# Antibody design against an acidic patch on an AsnC-family regulator

The binder covered an acidic patch on an AsnC-family transcriptional regulator, where a helix ran into a short exposed loop, flanked by strand residues and a second helix. The binder was an antibody Fv, and its steady contacts all came from the heavy chain.

Target sequence: MVVAYVMVKAASGDADRIREAIRDLDGVAEAHIVAGDMDFVVKVDVADPTDVKRVAADGVQAISGVEDTQTYIAMG

Starting Fv: VH: QVQLVQSGAEVKKPGSSVKVSCKASGYTSTFHNIHWVRQAPGQGLEWIGVIKTNDGRLAYNQKFKGRATITADKSTSTAYMELSSLRSEDTAVYYCARKPPGYSSSDILLAVWGQGTLVTVSS VL: QIQLTQSPSSLSASVGDRVTITCSASSSSKYFYWYQQKPGKAPKAWIYKISNLASGVPSRFSGSGSGTDYTLTISSLQPEDFATYYCQQSESRFATFGGGTKVEIK

Predicted structure:
């Protein structure tokens, strides 16, 4: 089991739609709109590290309005 | 390499109910959706429904709405499909299946399948 | 709800033949798949997103189509290809399977 946190930067004005699209992806446990330099914090819970990349790069990054992601794999 | 392991074959009388289980192997494994598909002897595949385990959202084939109940227990990584008011036409192999990580709810590639559970309804 | 019409329902062909299976949808969707199923076994994902071969699928298989009309083609049929092939389409959270095409080797 691998837990990761994906920080998401997105275009303004569409946060609710983007949050729901992120929550809809298999492997996403939680997605939260946040204040600060990033727009969303996403908890990813998958079987192995390559699946983290699938969720972040193939899933989240592909959502219309997502500009960038940064991924942090939990070590403890 | 998550596997889906289903409960054993069942023989039921018409009018009764059956509840088939589907357990994701390794309880550190995550499951986020479980689809149910059946196949009557000599017939094609028929999609029954899906549960999205993280929020409990459900969708059912209209044919089964009112008779099928899909549930999940995240603590045991187990999904269930219950079919009520059984008829001889419900004799089938019942499969659970899931999608790869990173797929949206509209993108239903069933990449991992359980071994199937034969339910026989004998009149 | 999407409806899929798959044809033929069965066919019989010789080793080396080119085989084509068709699937017509009642409405278009970009999420279109093929599965192979052998007797007594669960289906296997075979072709995904119209034309991409699943891992381990021989290159003699191909998929094509757009809109409402899709095909699976086997360029040179082999004895191990006897099986039933199902098309599948999805939209929103709903999936629909075609009726299947049983491929038999002469």
């Amino acid at each position: 089991m691998v837990v990761a946190y994906v920080m998401v930067k997105a275009a303004s004005g569409d946060a609710d739609r983007i949050r729901e699209a992120i929550r809809d992806l298999d492997g996403v446990a939680e997605a939260h709109i946040v204040a600060g330099d990033m727009d969303f914090v996403v908890k990813v819970d998958v079987a192995d590290p390559t699946d983290v990349k699938r969720v972040a790069a193939d899933g989240v990054q592909a959502i219309s309005g997502v500009e960038d992601t940064q991924t942090y794999i939990a070590m403890g | 390499q998550v596997q889906l392991v289903q409960s054993g074959a069942e023989v039921k009388k018409p009018g009764s109910s059956v509840k088939v289980s589907c357990k994701a192997s390794g309880y550190t494994s995550t499951f986020h959706n479980i689809h149910w598909v059946r196949q009557a002897p000599g017939q094609g595949l028929e999609w029954i429904g899906v549960i999205k385990t993280n929020d409990g959202r459900l969708a059912y084939n209209q044919k089964f709405k009112g008779r099928a109940t899909i549930t999940a227990d995240k603590s045991t990584s187990t999904a269930y499909m219950e079919l009520s008011s059984l008829r001889s036409e419900d004799t089938a192999v019942y499969y659970c299946a899931r999608k790869p990580p990173g797929y949206s709810s509209s993108d239903i590639l069933l990449a991992v399948w359980g071994q199937g559970t034969l339910v026989t309804v004998s009149s | 709800q999407i409806q899929l019409t798959q044809s033929p329902s069965s066919l019989s062909a010789s080793v080396g033949d080119r085989v084509t299976i068709t699937c017509s949808a009642s409405s278009s969707s970009k999420y279109f798949y093929w599965y192979q199923q052998k007797p007594g076994k669960a289906p296997k994902a075979w072709i995904y997103k119209i034309s991409n071969l699943a891992s381990g699928v021989p290159s003699r298989f191909s998929g094509s189509g757009s809109g409402t009309d899709y095909t699976l083609t086997i360029s040179s049929l082999q004895p191990e290809d006897f099986a039933t092939y199902y098309c599948q389409q999805s939209e929103s959270r709903f999936a629909t399977f075609g009726g299947g095409t049983k491929v038999e080797i002469k």

Residues are numbered sequentially along each chain, not by an antibody convention. All structures and effects described here are computed predictions that have not been verified by experiment.

At the start, target Asp26 in the loop made a hydrogen bond with heavy-chain Asn33, a salt bridge with Lys99, and backbone hydrogen bonds with Gly102 and Tyr103. Target Arg23 and Asp24, on the preceding helix, paired with heavy-chain Asp55 and Arg57 in CDR-H2. CDR-H1 reached target Gly27 and Asp45, while heavy-chain Pro101 in CDR-H3 rested against target Asp51 on the second helix.

## 1. Heavy-chain Gly102→Ala/Ser104→Asp

In CDR-H3, Gly102 bonded to the backbone of target Asp26, and Ser104 grazed target Asp24 and Leu25. Introducing both substitutions gave a large decline in predicted binding. The mutant could not be placed reliably on the target. Crowding at position 102 or added negative charge beside an acidic patch could have been responsible.

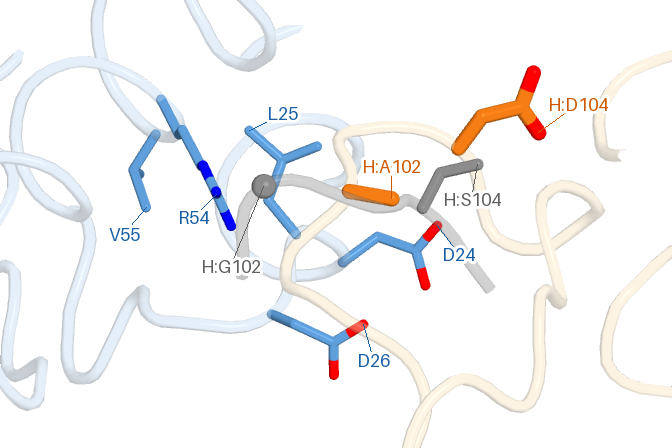
Heavy-chain Gly102→Ala/Ser104→Asp laid onto the earlier pose near target Asp24, Asp26 and Arg54, with old side chains gray, new ones orange and target residues blue. Throughout, dashed lines are the polar contacts of just the one model drawn; the text counts only contacts that most of the models share.

## 2. Heavy-chain His32→Tyr/Ser104→Tyr

His32 in CDR-H1 lay against target Asp26 and Gly27 and hydrogen-bonded to the backbone of Gly27 and Asp45; Ser104 sat at the interface's edge. Relative to the incumbent, still the starting design, the pair made the modelled interaction weaker. No dependable pose emerged, so the loss could not be traced to either tyrosine.

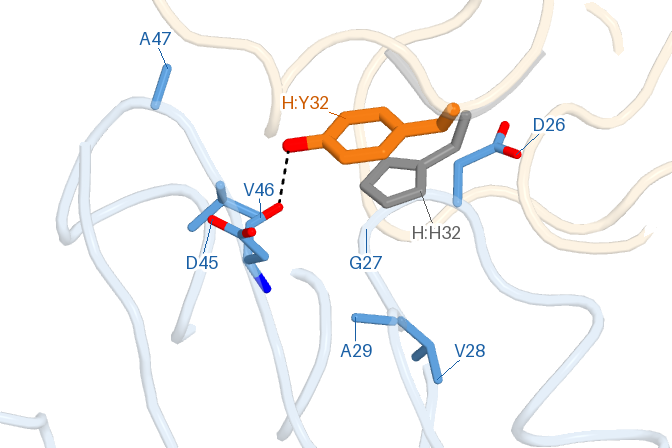
Heavy-chain His32→Tyr beside target Asp26, Gly27 and Asp45.

## 3. Heavy-chain Ala111→Glu

Ala111 in CDR-H3 had no steady target contact. In this mutant, predicted binding was about preserved, and the incumbent stayed. Glu111 formed a salt bridge with target Arg54, and heavy-chain Ser29 met target Asp45. The cost of stripping water from the charges may have offset their attraction.

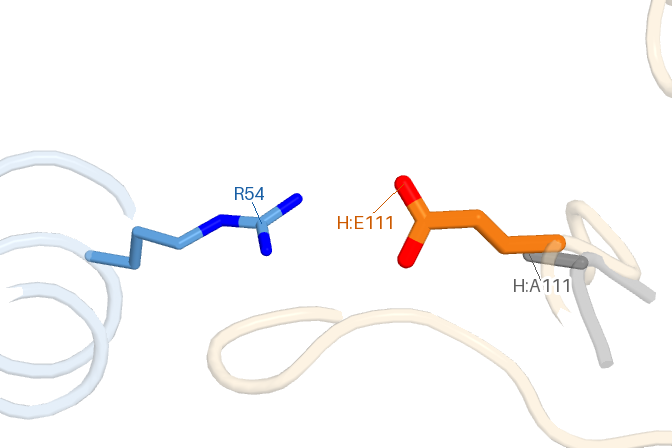
Heavy-chain Ala111→Glu with target Arg54.

## 4. Heavy-chain Arg57→Phe/Tyr103→Pro

Arg57 made a salt bridge with target Asp24, and Tyr103 a backbone hydrogen bond with target Asp26. When the binder took on both substitutions, its predicted engagement was severely impaired. Its placement became uncertain. Phenylalanine cannot form a salt bridge, and proline restricts the backbone and lacks an amide hydrogen, so either could have contributed.

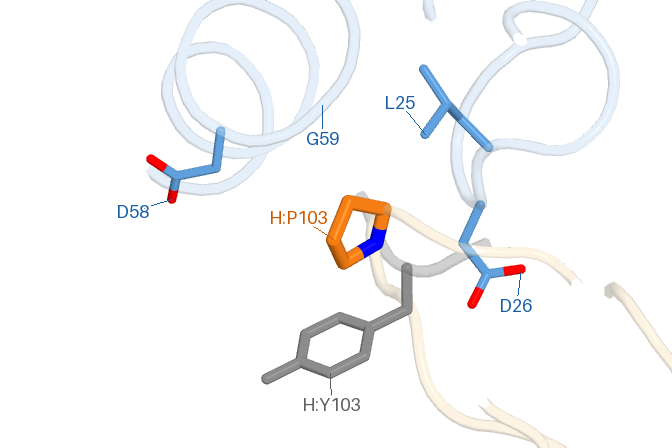
Heavy-chain Tyr103→Pro near target Leu25, Asp26, Asp58 and Gly59.

## 5. Heavy-chain Gly102→Ala

Here the glycine bonded to target Asp26 was changed alone. Introducing alanine brought a large decline in predicted binding. No reliable pose remained, showing that this substitution could have accounted for the first mutant's result. The loop probably needed either glycine's close approach or a backbone shape that other residues adopt poorly.

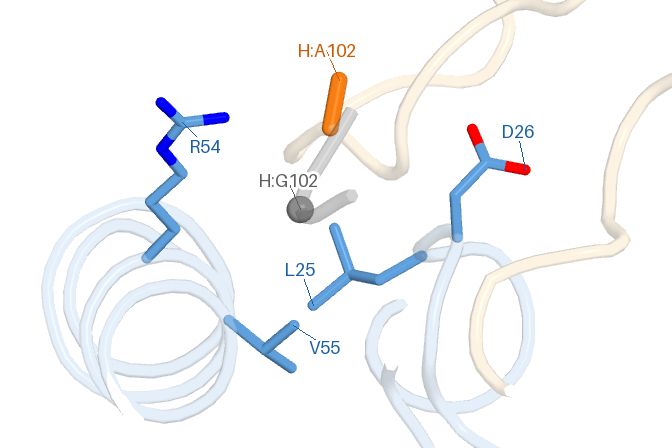
Heavy-chain Gly102→Ala laid onto the earlier pose, with target Leu25, Asp26, Arg54 and Val55.

## 6. Heavy-chain Gly102→Leu

A branched, hydrophobic residue replaced the same glycine opposite target Asp26. Relative to the incumbent, leucine made the computed interaction weaker. The pose was again unresolved. The loss was smaller than with alanine, suggesting that bulk alone did not set the penalty.

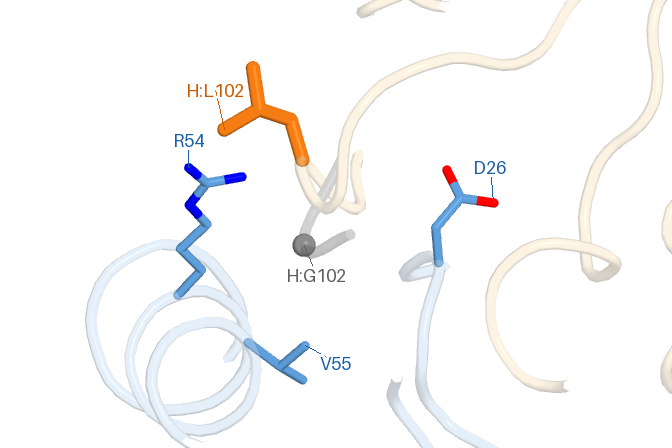
Heavy-chain Gly102→Leu laid onto the earlier pose, with target Asp26, Arg54 and Val55.

## 7. Heavy-chain Asn33→Gln/Ser104→Asn

Asn33 in CDR-H1 hydrogen-bonded to target Asp26, while Ser104 brushed target Asp24 and Leu25. This mutant's predicted binding was greatly diminished. The model did not settle on a complex. Glutamine's extra length may have misplaced the amide facing Asp26, though the substitution at 104 could also have mattered.

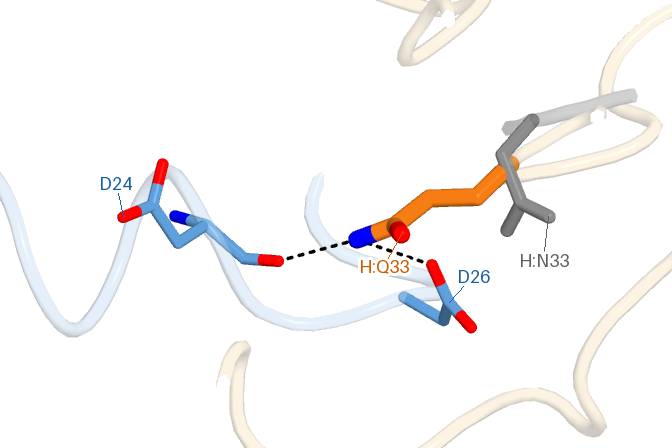
Heavy-chain Asn33→Gln near target Asp24 and Asp26.

## 8. Heavy-chain Gly102→Lys/Ser105→Asn

Gly102 held the backbone of target Asp26, and Ser105 hydrogen-bonded to target Asp24 through both backbone and side chain. Once the binder took on this pair, its expected engagement was badly impaired. There was no trustworthy pose. Any attraction between lysine and the acidic surface apparently failed to make up for disturbing this stretch of CDR-H3.

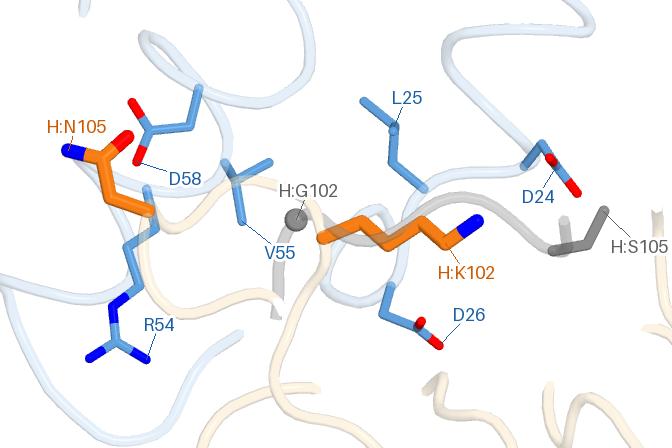
Heavy-chain Gly102→Lys/Ser105→Asn laid onto the earlier pose, near target Asp24, Asp26, Arg54 and Asp58.

## 9. Heavy-chain Gly102→Tyr

An aromatic residue replaced the glycine paired with target Asp26. Introducing it produced a decline in predicted binding. With the binding mode uncertain, contacts offered no explanation, but the result fitted a need for glycine's backbone freedom.

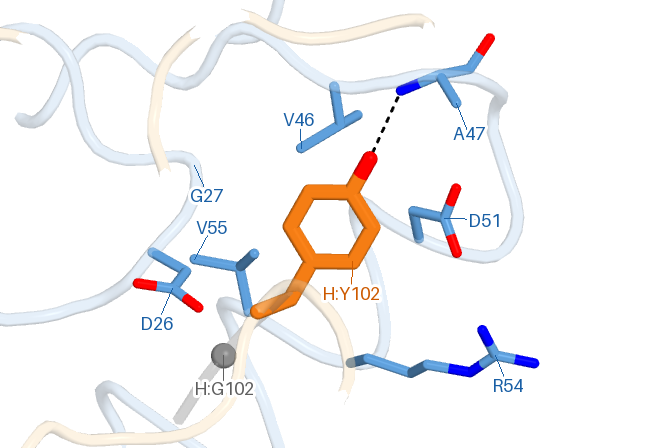
Heavy-chain Gly102→Tyr among target Asp26, Val46, Asp51 and Arg54.

## 10. Heavy-chain His32→Tyr/Asn33→Ser

His32 contacted target Asp26, Gly27 and Asp45, and Asn33 hydrogen-bonded to Asp26. Relative to the incumbent, these substitutions made the predicted interaction far stronger, and the mutant became the new incumbent.

Ser33 bonded to target Asp26 through both backbone and side chain, whereas Tyr32 only grazed it. Heavy-chain Phe31 gained a backbone hydrogen bond with target Gly27 and settled against Gly27 and Ala29. The shorter serine may have let CDR-H1 sit closer to the target loop, although neither substitution was tested alone.

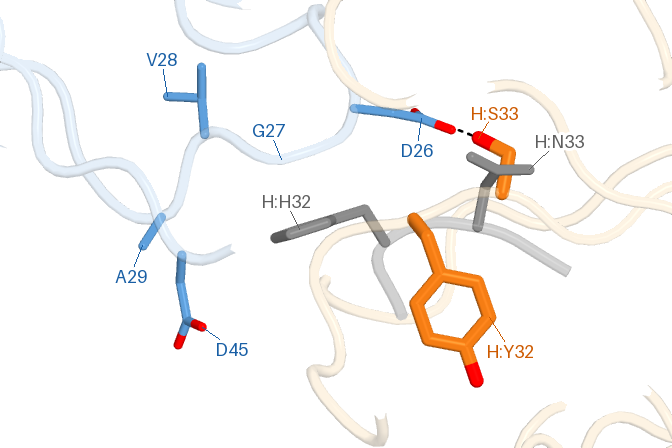
Heavy-chain His32→Tyr/Asn33→Ser with target Asp26, Gly27, Ala29 and Asp45.

## 11. Heavy-chain Lys99→Asn/Pro101→His

In the new incumbent, Lys99 touched target Asp26 only lightly, and Pro101 lay against target Val46 and Asp51. The mutant's modelled binding was sharply diminished. It had no well-defined placement. Losing proline's compact, rigid ring beside Gly102 may have unsettled CDR-H3, but the two effects could not be separated.

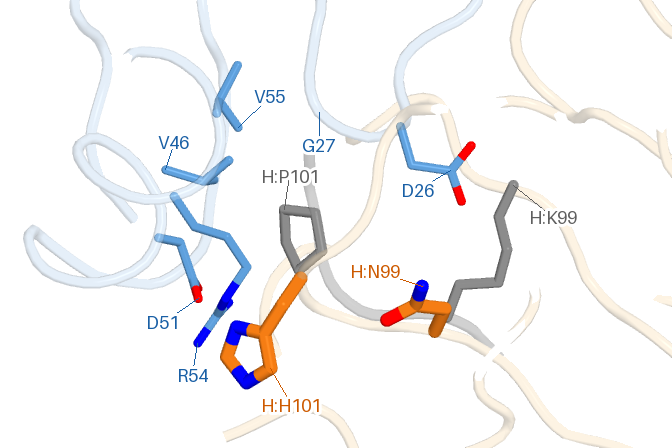
Heavy-chain Lys99→Asn/Pro101→His laid onto the earlier pose, near target Asp26, Val46 and Asp51.

## 12. Heavy-chain Gly102→Val/Ser105→Tyr

Gly102 and Ser105 still hydrogen-bonded to target Asp26 and Asp24, respectively. When the binder took on these substitutions, its predicted engagement was greatly impaired.

The pose shifted: Val102 had no steady contact, and Tyr105 leaned on target Ala21 and Asp24 without serine's hydrogen bonds. Heavy-chain Tyr32 reached target Val46 and Asp51, and heavy-chain Lys52 met target Leu25, but heavy-chain Phe31 lost its hold on target Gly27 and Ala29. The new contacts seemed a poor exchange for the lost hydrogen bonds.

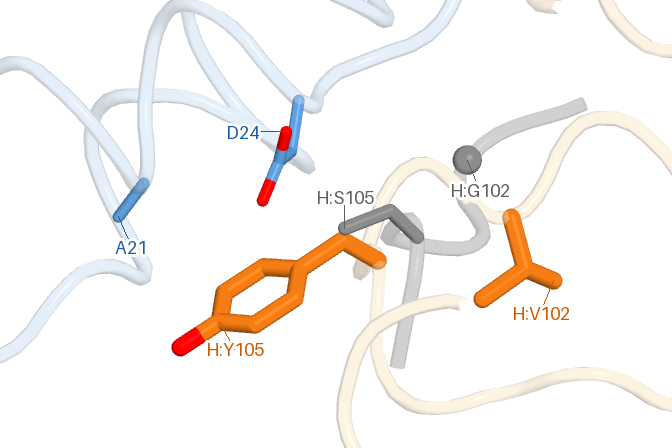
Heavy-chain Gly102→Val/Ser105→Tyr near target Ala21 and Asp24, with the old binder laid onto the new pose.

## 13. Heavy-chain Thr53→Ile

Thr53 in CDR-H2 made no lasting contact with the target. Introducing isoleucine gave an improvement in predicted binding, and the substitution was carried forward. Ile53 made no lasting contact either, so direct contacts did not explain the gain. Better packing within the antibody was one possibility.

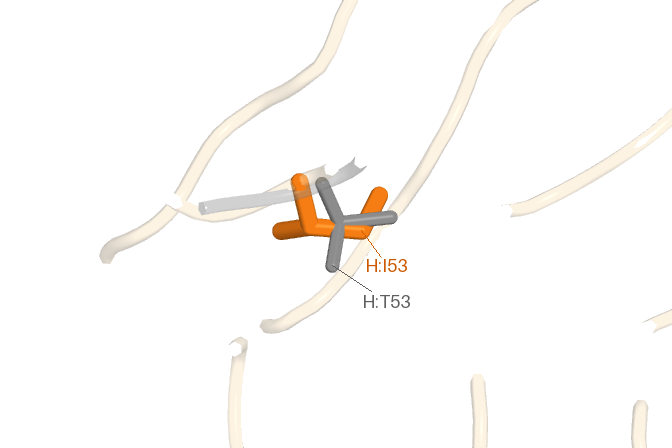
Heavy-chain Thr53→Ile, with no target residue close enough to be drawn.

## 14. Heavy-chain Lys99→Ile/Ala111→Glu

In this incumbent, Lys99 formed a salt bridge with target Asp26, while Ala111 had no steady partner. Relative to that design, the pair made the computed interaction stronger, and both substitutions were kept.

Ile99 rested against target Asp26, and Glu111 formed a salt bridge with target Arg54. Heavy-chain Pro100 and Tyr103 lost their packing against Arg54, as did Pro101 against target Val46. Already well supplied with hydrogen bonds, Asp26 may not have needed a countercharge. Glu111 alone had been neutral in the starting design, so the gain could have come from Ile99, the combination or the changed background.

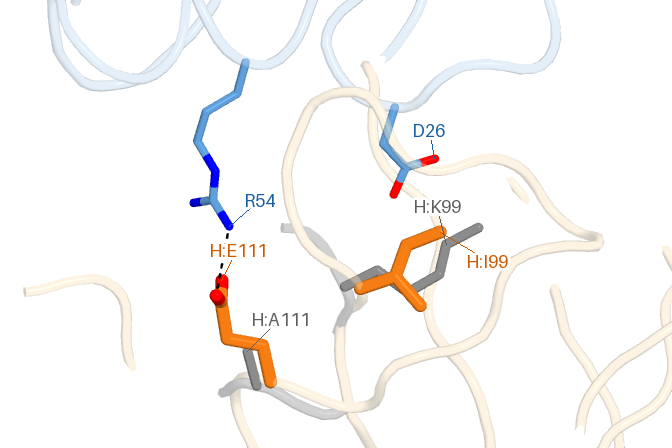
Heavy-chain Lys99→Ile/Ala111→Glu with target Asp26 and Arg54.

## 15. Heavy-chain Ile99→Pro

Ile99 lay against target Asp26 at the start of CDR-H3. In the proline mutant, predicted binding was diminished. Pro99 scarcely reached Asp26, and heavy-chain Tyr32 lost its packing there, although heavy-chain Pro101 regained target Val46. A looser fit around the aspartate or a constrained backbone was the likely cost.

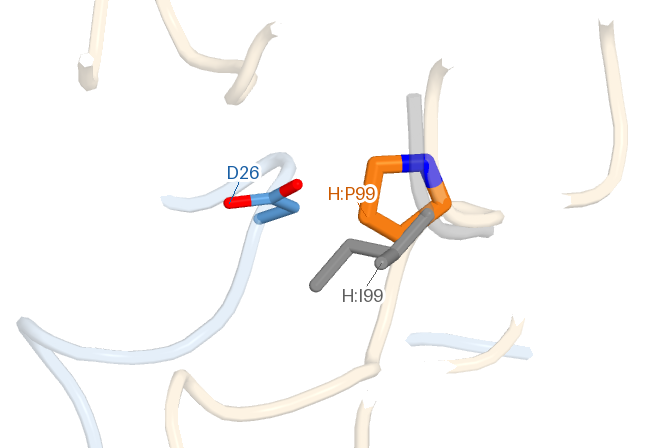
Heavy-chain Ile99→Pro beside target Asp26.

## 16. Heavy-chain Arg57→Gly/Pro100→Ala

Arg57 by then only skimmed target Arg23 and Asp24, and Pro100 was similarly marginal at target Asp26 and Arg54. When the binder took on both substitutions, its expected engagement was severely impaired. Gly57 had no steady contact, Ala100 kept the same faint ones, and heavy-chain Tyr27 lost its packing against target Met1. These small changes hardly explained the loss; added loop flexibility may have contributed.

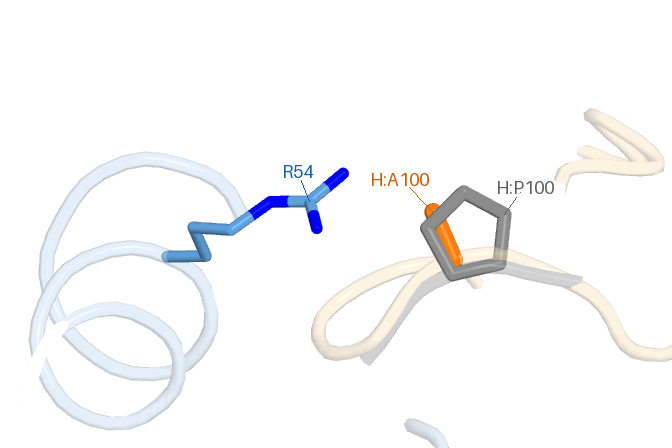
Heavy-chain Pro100→Ala near target Arg54.

## 17. Heavy-chain Tyr32→Leu/Asp55→Asn

Tyr32 sat against target Asp26, while Asp55 no longer had a steady target contact. Introducing the pair gave no clear shift in predicted binding, and the incumbent stayed.

Leu32 only brushed Asp26, and Asn55 remained unengaged. Heavy-chain Tyr27 traded its contact with target Met1 and hydrogen bonds to Asp45 and Val46 for packing against Asp45, to which heavy-chain Ser29 gained a hydrogen bond. These changes may have roughly cancelled.

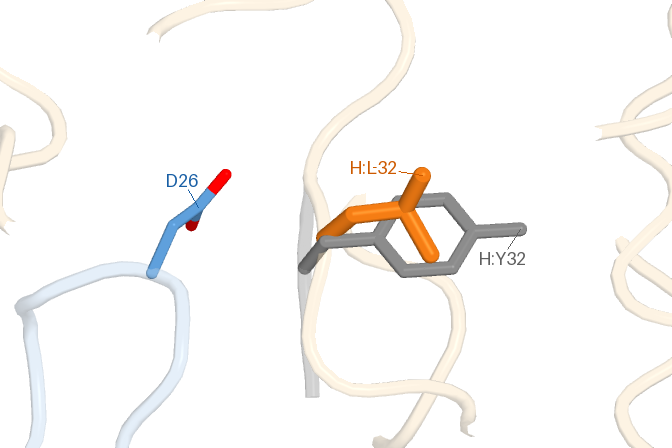
Heavy-chain Tyr32→Leu beside target Asp26.

## The final design and what the predictions favor

The best design was mutant 14, carrying heavy-chain His32→Tyr/Asn33→Ser/Thr53→Ile/Lys99→Ile/Ala111→Glu and an unchanged light-chain sequence. It was predicted to bind far better than the start, with a confidently modelled interface.

Final Fv: VH: QVQLVQSGAEVKKPGSSVKVSCKASGYTSTFYSIHWVRQAPGQGLEWIGVIKINDGRLAYNQKFKGRATITADKSTSTAYMELSSLRSEDTAVYYCARIPPGYSSSDILLEVWGQGTLVTVSS VL: QIQLTQSPSSLSASVGDRVTITCSASSSSKYFYWYQQKPGKAPKAWIYKISNLASGVPSRFSGSGSGTDYTLTISSLQPEDFATYYCQQSESRFATFGGGTKVEIK

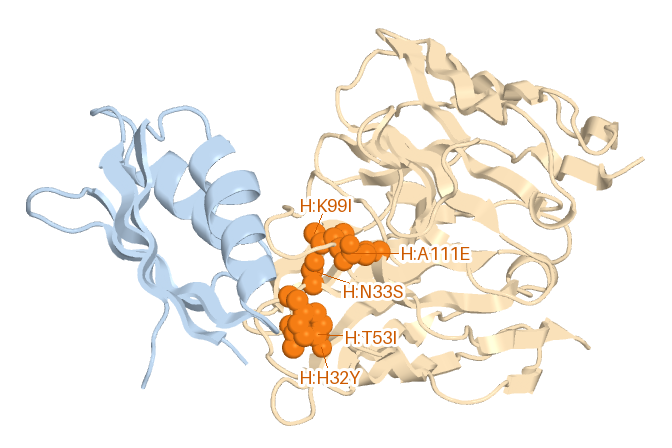
The whole final complex, with the target pale blue, the binder pale orange and side chains that differ from the start as orange spheres.

The predictions favor a binder that surrounds target Asp26 with hydrogen bonds and close packing. On the heavy chain, that means a small hydroxyl side chain at 33, glycine at 102, an available backbone at 103 and isoleucine at 99, the last favored together with Glu111 facing target Arg54.

Around this center, the favored interface sets heavy-chain aromatics Phe31 along target Gly27 to Ala29 and Tyr27 against target Met1 and Asp45 to Ala47. Heavy-chain Ser105 bonds to target Asp24, Lys52 to the target backbone at Arg23 and Leu25, and Pro101 covers target Asp51. Heavy-chain position 32 appears to accept tyrosine or leucine, and isoleucine is preferred to threonine at 53.

The predictions argue most clearly against replacing heavy-chain Gly102, and also against proline at 99. Heavy-chain Arg57, Pro100, Pro101 and Tyr103 to Ser105 deserve caution, although they were changed only in pairs. Despite the acidic surface, the predictions appear to favor precise backbone fit over added positive charge.